Client: An exposed loop phenylalanine sits at the heart of this site on a bacterial hydrolase. How does the nanobody meet it?

Target: MNFNDKLILAIDFDGTIVDDAYPKIGRPKLFAFETLKRLQQDGHRLILWTYRSDVRLQEAVDFCQDNGLNFYAVNRSFPEEEFDSSKSRKIHADLFIDDRNIGGFIGWGEVYQILSNPNYNPLKLEKKKGFFYFFRR

Starting nanobody: EVQLVESGGGLVQTGGSLRLSCTASGSLYRIPYPGWYRQVPGTQYELVAGIIGGSILLYEDSVKGRFTISRDNAKNTLYLQMNSLKPEDTGMYYCAGKERGSREESWGQGTQVTVSS

Here is the predicted structure of the unmutated complex.
């Protein structure tokens, strides 16, 4: 991964930023806010991508704001986007961070390392730089 | 399943020191990013200190320079050295981390730290 590229990251809330206690807000996951704030400081854009709606959505947004985290957009690809039934319901993001991924959530410590540490290799095999760098390290 | 057990809490006067220990039932290597968290009843848990990425250490601003997190892999133990303790450090202290491959986070039962005036 190229650490000079600024990414758009779609971040789930319940089970990802906090323990899933919907409709209540659970305990923050380990290193969640520390990692997300570091990613924002590094220039990445964060989209809150959550099942929550209406009052429950505002509660999640407010909770994150109280913890020092403000999203680029909420449940949309960019702040000004309006729902239009002729458009895709899937938002446009480079990566999705969610506890419902196949294989589960890798944890915020691992996310921190993958996205913030240029010396970190999450794969067992090391590859050299280039198009097929996984084969050369 | 890794279980974490904290010890070393207690009552101490302002300006005193305590050393918290956290022993893992399995190998602490199975928890690559461990940390210490604290809670005063009725408040949210807050990160006190954490180990990320080998030697990257995170500290909550109010404890920087006073608290030191370390791990001793040979003893399978995570430590929190707490110096220059203040009444505002009073709370329940938890050792926590995520086992590689686990869906859930592992948390200890907590150890009480009480700092008197």
């Amino acid at each position: 991964m190229n650490f000079n590229d600024k990414l758009i990251l779609a971040i789930d809330f319940d089970g990802t930023i906090v323990d899933d206690a919907y409709p209540k807000i659970g305990r923050p996951k380990l290193f969640a806010f520390e990692t997300l704030k570091r990613l924002q400081q590094d220039g990445h854009r964060l989209i809150l991508w959550t099942y929550r709606s209406d009052v429950r959505l505002q509660e999640a947004v407010d909770f994150c704001q109280d913890n020092g985290l403000n999203f680029y957009a909420v449940n949309r690809s960019f702040p000004e986007e309006e729902f239009d039934s002729s458009k895709s319901r899937k938002i446009h993001a480079d990566l999705f961070i969610d506890d419902r991924n196949i294989g589960g959530f890798i944890g915020w410590g691992e996310v921190y390392q993958i996205l913030s540490n240029p010396n970190y290799n999450p794969l067992k095999l090391e590859k050299k730089k280039g198009f097929f760098y996984f084969f050369r390290r | 399943e890794v279980q974490l057990v904290e010890s070393g809490g207690g009552l101490v006067q302002t300006g005193g020191s305590l050393r918290l220990s956290c022993t893992a039932s399995g190998s602490l290597y199975r928890i690559p990013y461990p940390g210490w968290y604290r809670q005063v009843p009725g408040t949210q848990y807050e990160l006190v200190a954490g180990i990320i990425g080998g030697s990257i250490l995170l500290y909550e601003d109010s404890v920087k320079g006073r608290f030191t997190i370390s791990r001793d892999n040979a003893k399978n133990t995570l430590y929190l050295q707490m110096n220059s303790l203040k009444p505002e450090d009073t709370g329940m202290y938890y050792c926590a981390g995520k086992e590689r491959g686990s869906r859930e986070e592992s948390w200890g039962q907590g150890t009480q730290v009480t700092v008197s005036s």

Consultant: Every structure and outcome here is predicted, and none is measured. Numbering runs sequentially along each chain, without an antibody scheme. That residue is target Phe31, surrounded by binder Tyr33, Leu47, Ile52 and Leu58. Beside it, target Leu30 meets binder Tyr37, Ala96, Glu105 and Trp107. All substitutions are in the binder.

Client: What does I51Y+E105Y do?

Consultant: Predicted affinity falls sharply. Glu105 in CDR3 originally hydrogen-bonds to the backbone of target Leu30, while Ile51 in CDR2 only grazes target Phe31. The variant has no reliable pose, so either tyrosine could be responsible.

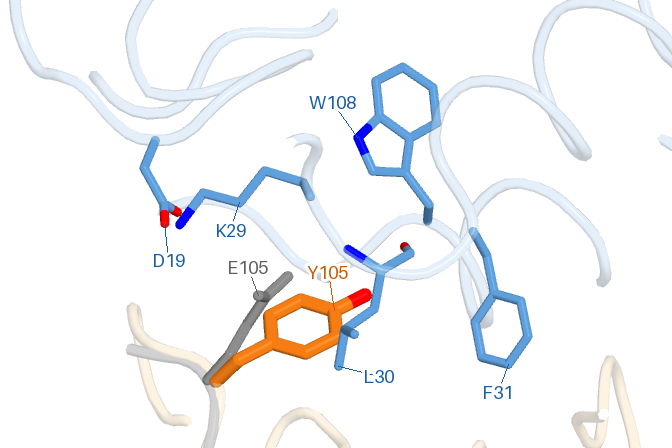
E105Y is overlaid on the earlier pose near target Asp19, Lys29 and Leu30, with the old side chain gray, the new orange and the target blue. Dashes in these pictures mark polar contacts in a single prediction; only those that persist from model to model count as bonds in the text.

Client: And Y33H+E105V?

Consultant: It ranks far worse than the start. Tyr33 in CDR1 lies against target Phe31, Gly109, Glu110 and Gln113. Valine cannot supply binder Glu105's side-chain hydrogen bond, which may matter, but the new contacts are too uncertain to read.

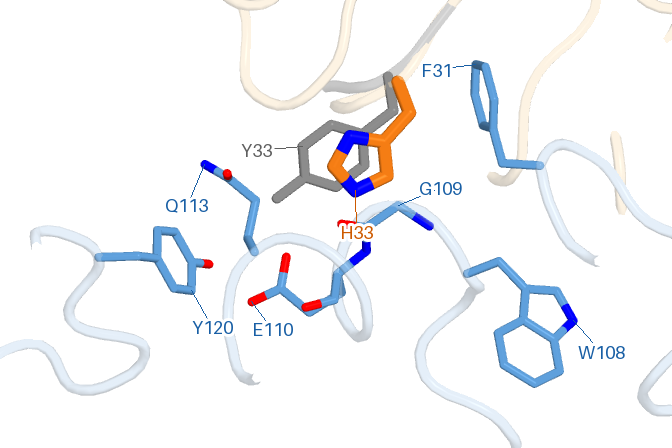
Y33H is overlaid on the earlier pose near target Phe31, Gly109 and Glu110.

Client: What about Y33N+I56T?

Consultant: Predicted affinity rises, and this becomes the working design. Binder Asn33 keeps target Phe31 and Gly109 but gives up tyrosine's hydrogen bond to Glu110. In CDR2, Thr56 rests on target Tyr112, where isoleucine only brushed Gln113, and binder Ile52 gains target Gly109. Smaller side chains may let these loops settle closer, though neither substitution is isolated.

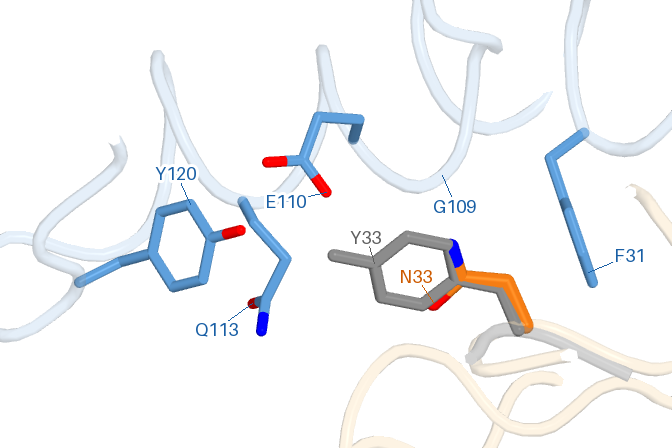
Y33N appears beside target Phe31, Gly109 and Glu110.

Client: How does S55D+E105D compare?

Consultant: It ranks about level, so the working design stays. Position 55 in CDR2 has no lasting target contact either way. Binder Asp105 keeps the hydrogen bond to target Leu30, loses Lys29 and remains near negatively charged Asp19. Binder Arg103 gains a salt bridge to target Asp99, without net benefit.

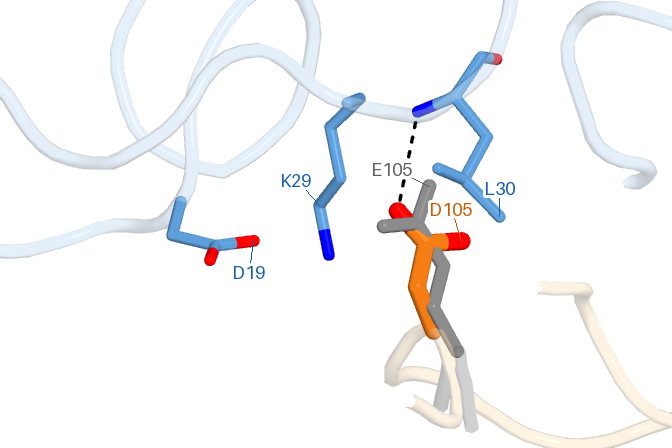
E105D is shown with target Asp19, Lys29 and Leu30.

Client: And G54A+E105D?

Consultant: Predicted affinity is essentially unchanged. Neither glycine nor alanine at CDR2 position 54 engages the target. Binder Asp105 again holds the backbone bond, while neighbouring Glu104 pairs with target Lys29 but approaches Asp19, so attraction and repulsion may cancel.

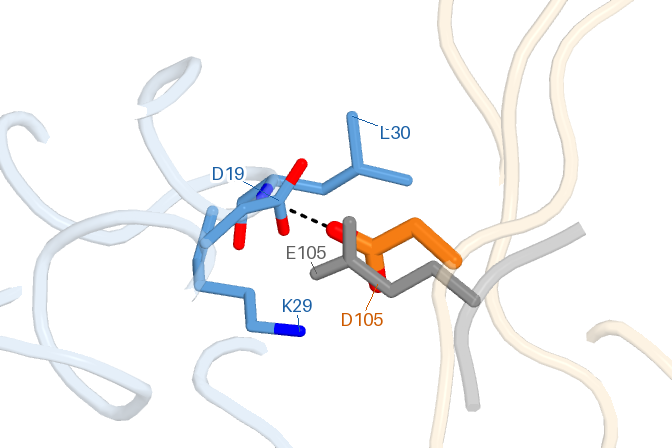
Target Asp19, Lys29 and Leu30 surround E105D.

Client: What happens with I51L+A96E?

Consultant: The design ranks worse. Binder position 51 still skims target Phe31. Glu96 in CDR3 touches target Leu30 as alanine did, plausibly a poor setting for a charge. Binder Trp107 loses that leucine and binder Gln44 loses target Phe63, though the blame cannot be divided.

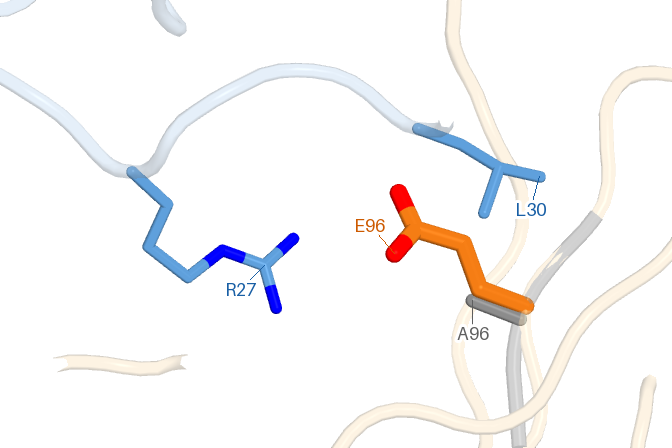
A96E appears with target Arg27 and Leu30.

Client: And N33R+T56L?

Consultant: Predicted affinity falls a long way. Binder Asn33 and Thr56 cover target Phe31, Gly109 and Tyr112, but their replacements cannot be placed with confidence. A long, charged arginine may fit badly here, although the leucine could contribute.

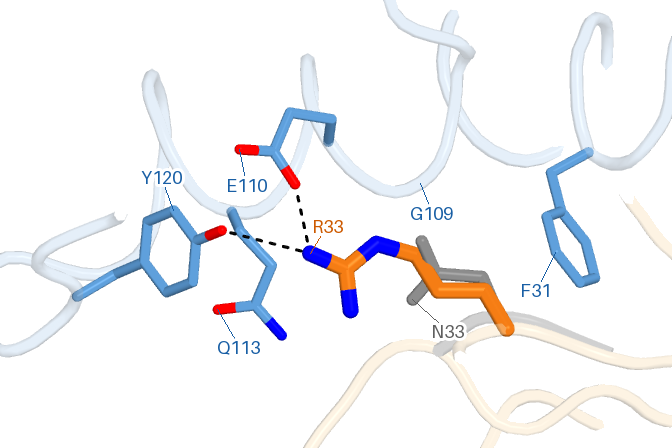
N33R is shown near target Phe31, Gly109 and Glu110.

Client: What of R30N+L58Y?

Consultant: This one ranks far worse. In CDR2, Leu58 lies on target Phe31, whereas tyrosine meets Glu34 instead. CDR1 position 30 goes from no steady contact to a faint one with target Lys128. Losing hydrophobic cover on the phenylalanine seems the likelier cause.

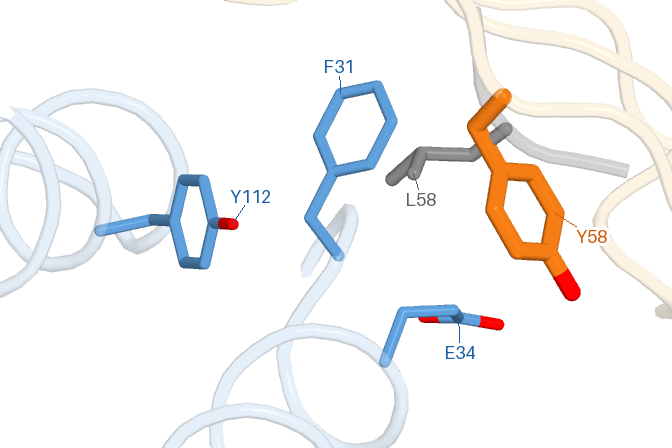
L58Y appears beside target Phe31, Glu34 and Tyr112.

Client: How about G35D+E105L?

Consultant: There is a large fall in predicted affinity, and no dependable pose. Gly35 in CDR1 sits at the edge of target Phe31, where aspartate would add bulk and charge. Leucine also cannot reproduce binder Glu105's hydrogen bond. Either could hurt.

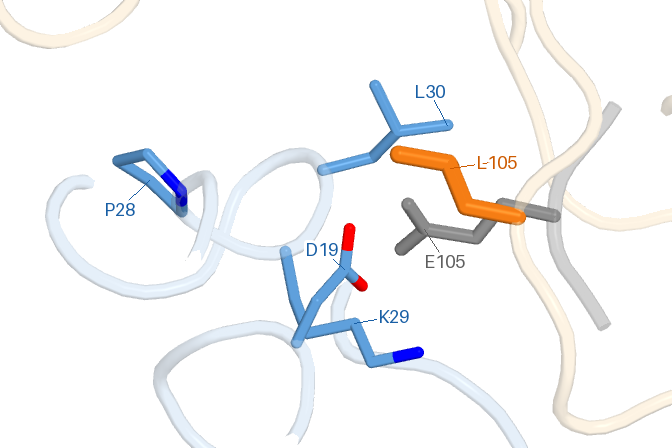
E105L is overlaid on the earlier pose near target Asp19, Lys29 and Leu30.

Client: And I52W+R103L?

Consultant: It ranks far below the working design. Binder Trp52 keeps target Phe31 and Tyr112 but trades Gly109 and Gln113 for Arg38 and a hydrogen bond to Thr35. CDR3 position 103 stays marginal, near target Gly104. The new contacts don't explain the drop, though tryptophan may be too large for isoleucine's niche.

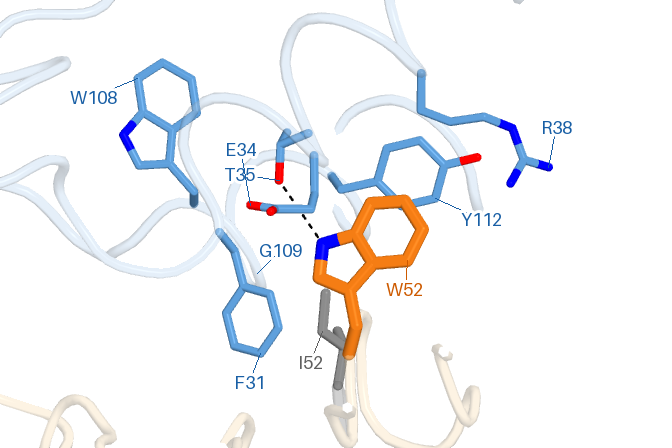
I52W is shown among target Phe31, Thr35, Arg38 and Tyr112.

Client: What does G50D+I51V give?

Consultant: Predicted affinity falls steeply. Both original CDR2 residues lightly touch target Phe31, and the variant's placement is unresolved. An acid crowding the aromatic ring looks more suspect than the modest change to valine, but that is inference.

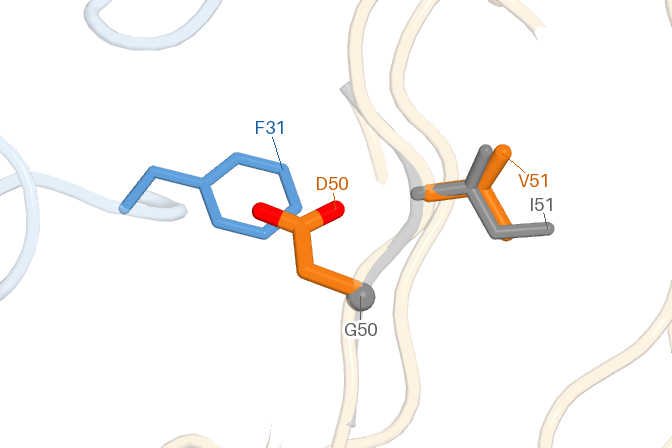
G50D+I51V is overlaid on the earlier pose beside target Phe31.

Client: And I52L+K98N?

Consultant: That ranks worse, and the pose moves. Binder Leu52 retains target Phe31 and Tyr112 and bonds through its backbone to Gln113, but loses Gly109. In CDR3, Lys98 lies along target Gly107, which the shorter asparagine scarcely reaches. Despite gains elsewhere, binder Asn33, Glu105 and Trp107 each lose packing, so the cost may be spread across the interface.

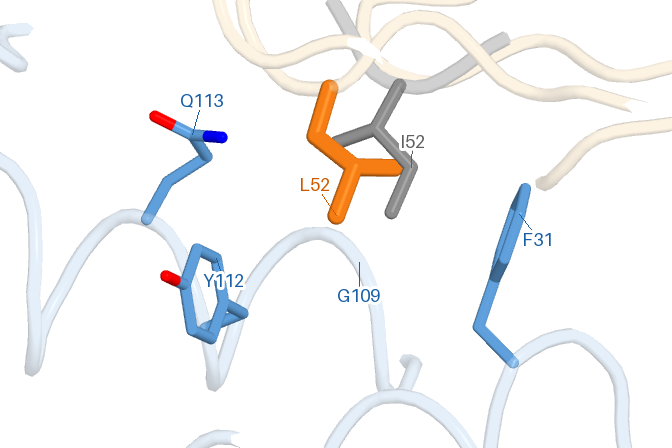
I52L appears with target Phe31, Gly109, Tyr112 and Gln113.

Client: What about L58Y+E105D?

Consultant: Predicted affinity falls heavily. Binder Tyr58 again abandons target Phe31 for Glu34, while binder Asp105 keeps its hydrogen bond. Since E105D is tolerated in other designs, the evidence points to L58Y.

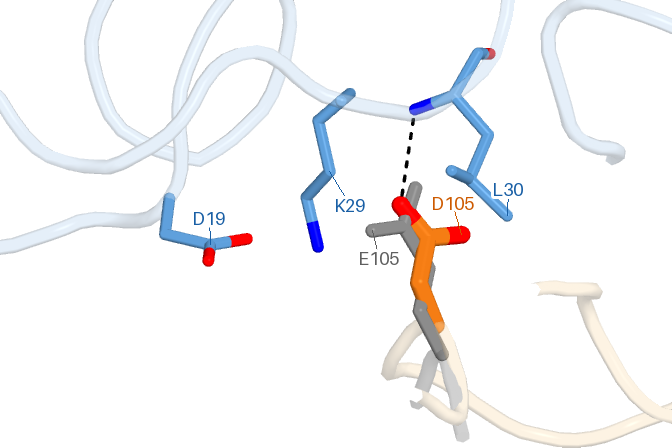
E105D is drawn beside target Asp19, Lys29 and Leu30.

Client: And R103Y+E105D?

Consultant: The ranking hardly moves, and neither substitution is kept. Binder Tyr103 settles against target Gly104, which arginine only brushed. Binder Asp105 behaves as before, with Glu104 again near target Lys29 and Asp19.

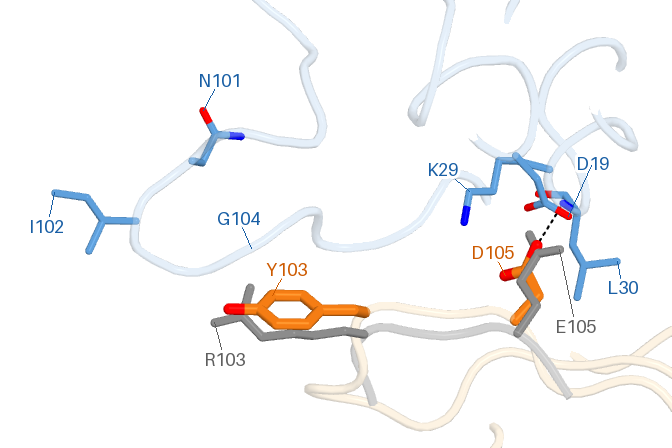
R103Y+E105D is shown with target Asp19, Lys29, Leu30 and Gly104.

Client: How does P34I+R103Y fare?

Consultant: It ranks better and becomes the working design. Binder Tyr103 again covers target Gly104, whose lack of a side chain can suit a flat ring. In CDR1, Ile34 grazes target Leu30 as well as the Phe31 that proline skimmed. Framework Tyr45 gains target Pro28, while binder Ala96 and Trp107 release target Leu30. Because R103Y brings no gain alongside E105D, P34I or the pairing may matter, but the contacts don't settle it.

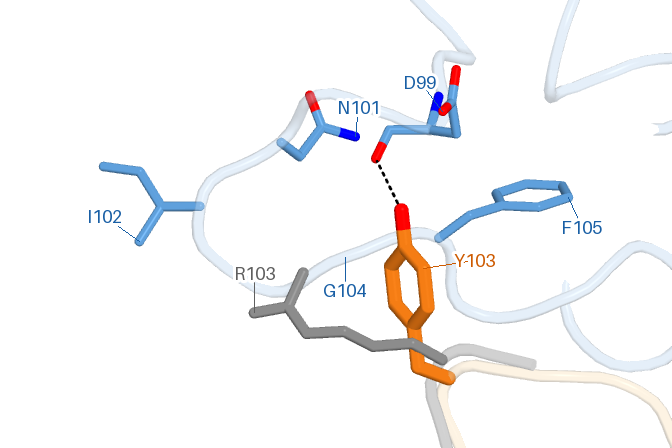
R103Y appears near target Asp99, Ile102 and Gly104.

Client: Which design is best overall?

Consultant: The one carrying Y33N+P34I+I56T+R103Y, which ranks far better than the start and has a confidently predicted interface.

Its sequence: EVQLVESGGGLVQTGGSLRLSCTASGSLYRIPNIGWYRQVPGTQYELVAGIIGGSTLLYEDSVKGRFTISRDNAKNTLYLQMNSLKPEDTGMYYCAGKERGSYEESWGQGTQVTVSS

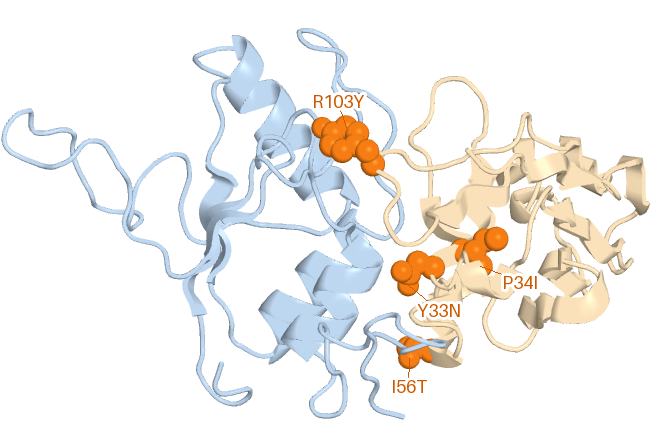
The whole final complex shows the target in pale blue, the binder in pale orange and side chains changed from the start as orange spheres.

Client: So what does this target want?

Consultant: The predictions favor an aliphatic cradle for target Phe31, made of binder Leu47, Ile52 and Leu58, with compact Asn33 alongside. The framework shares the work: Tyr37 covers target Leu30, Tyr45 and Trp107 meet target Arg27, and Gln44 hydrogen-bonds to target Asn67. In CDR3, Lys98 and Tyr103 lie over target glycines, Arg100 pairs with target Glu110, and either acid at 105 bonds to the backbone of target Leu30.

They disfavor bulky aromatics at binder positions 52 and 58, arginine at 33, acids at 35, 50 and 96 beside the hydrophobic patch, and losing the acid at 105. These warnings all come from paired substitutions, and the one against tyrosine at 58 is the best supported.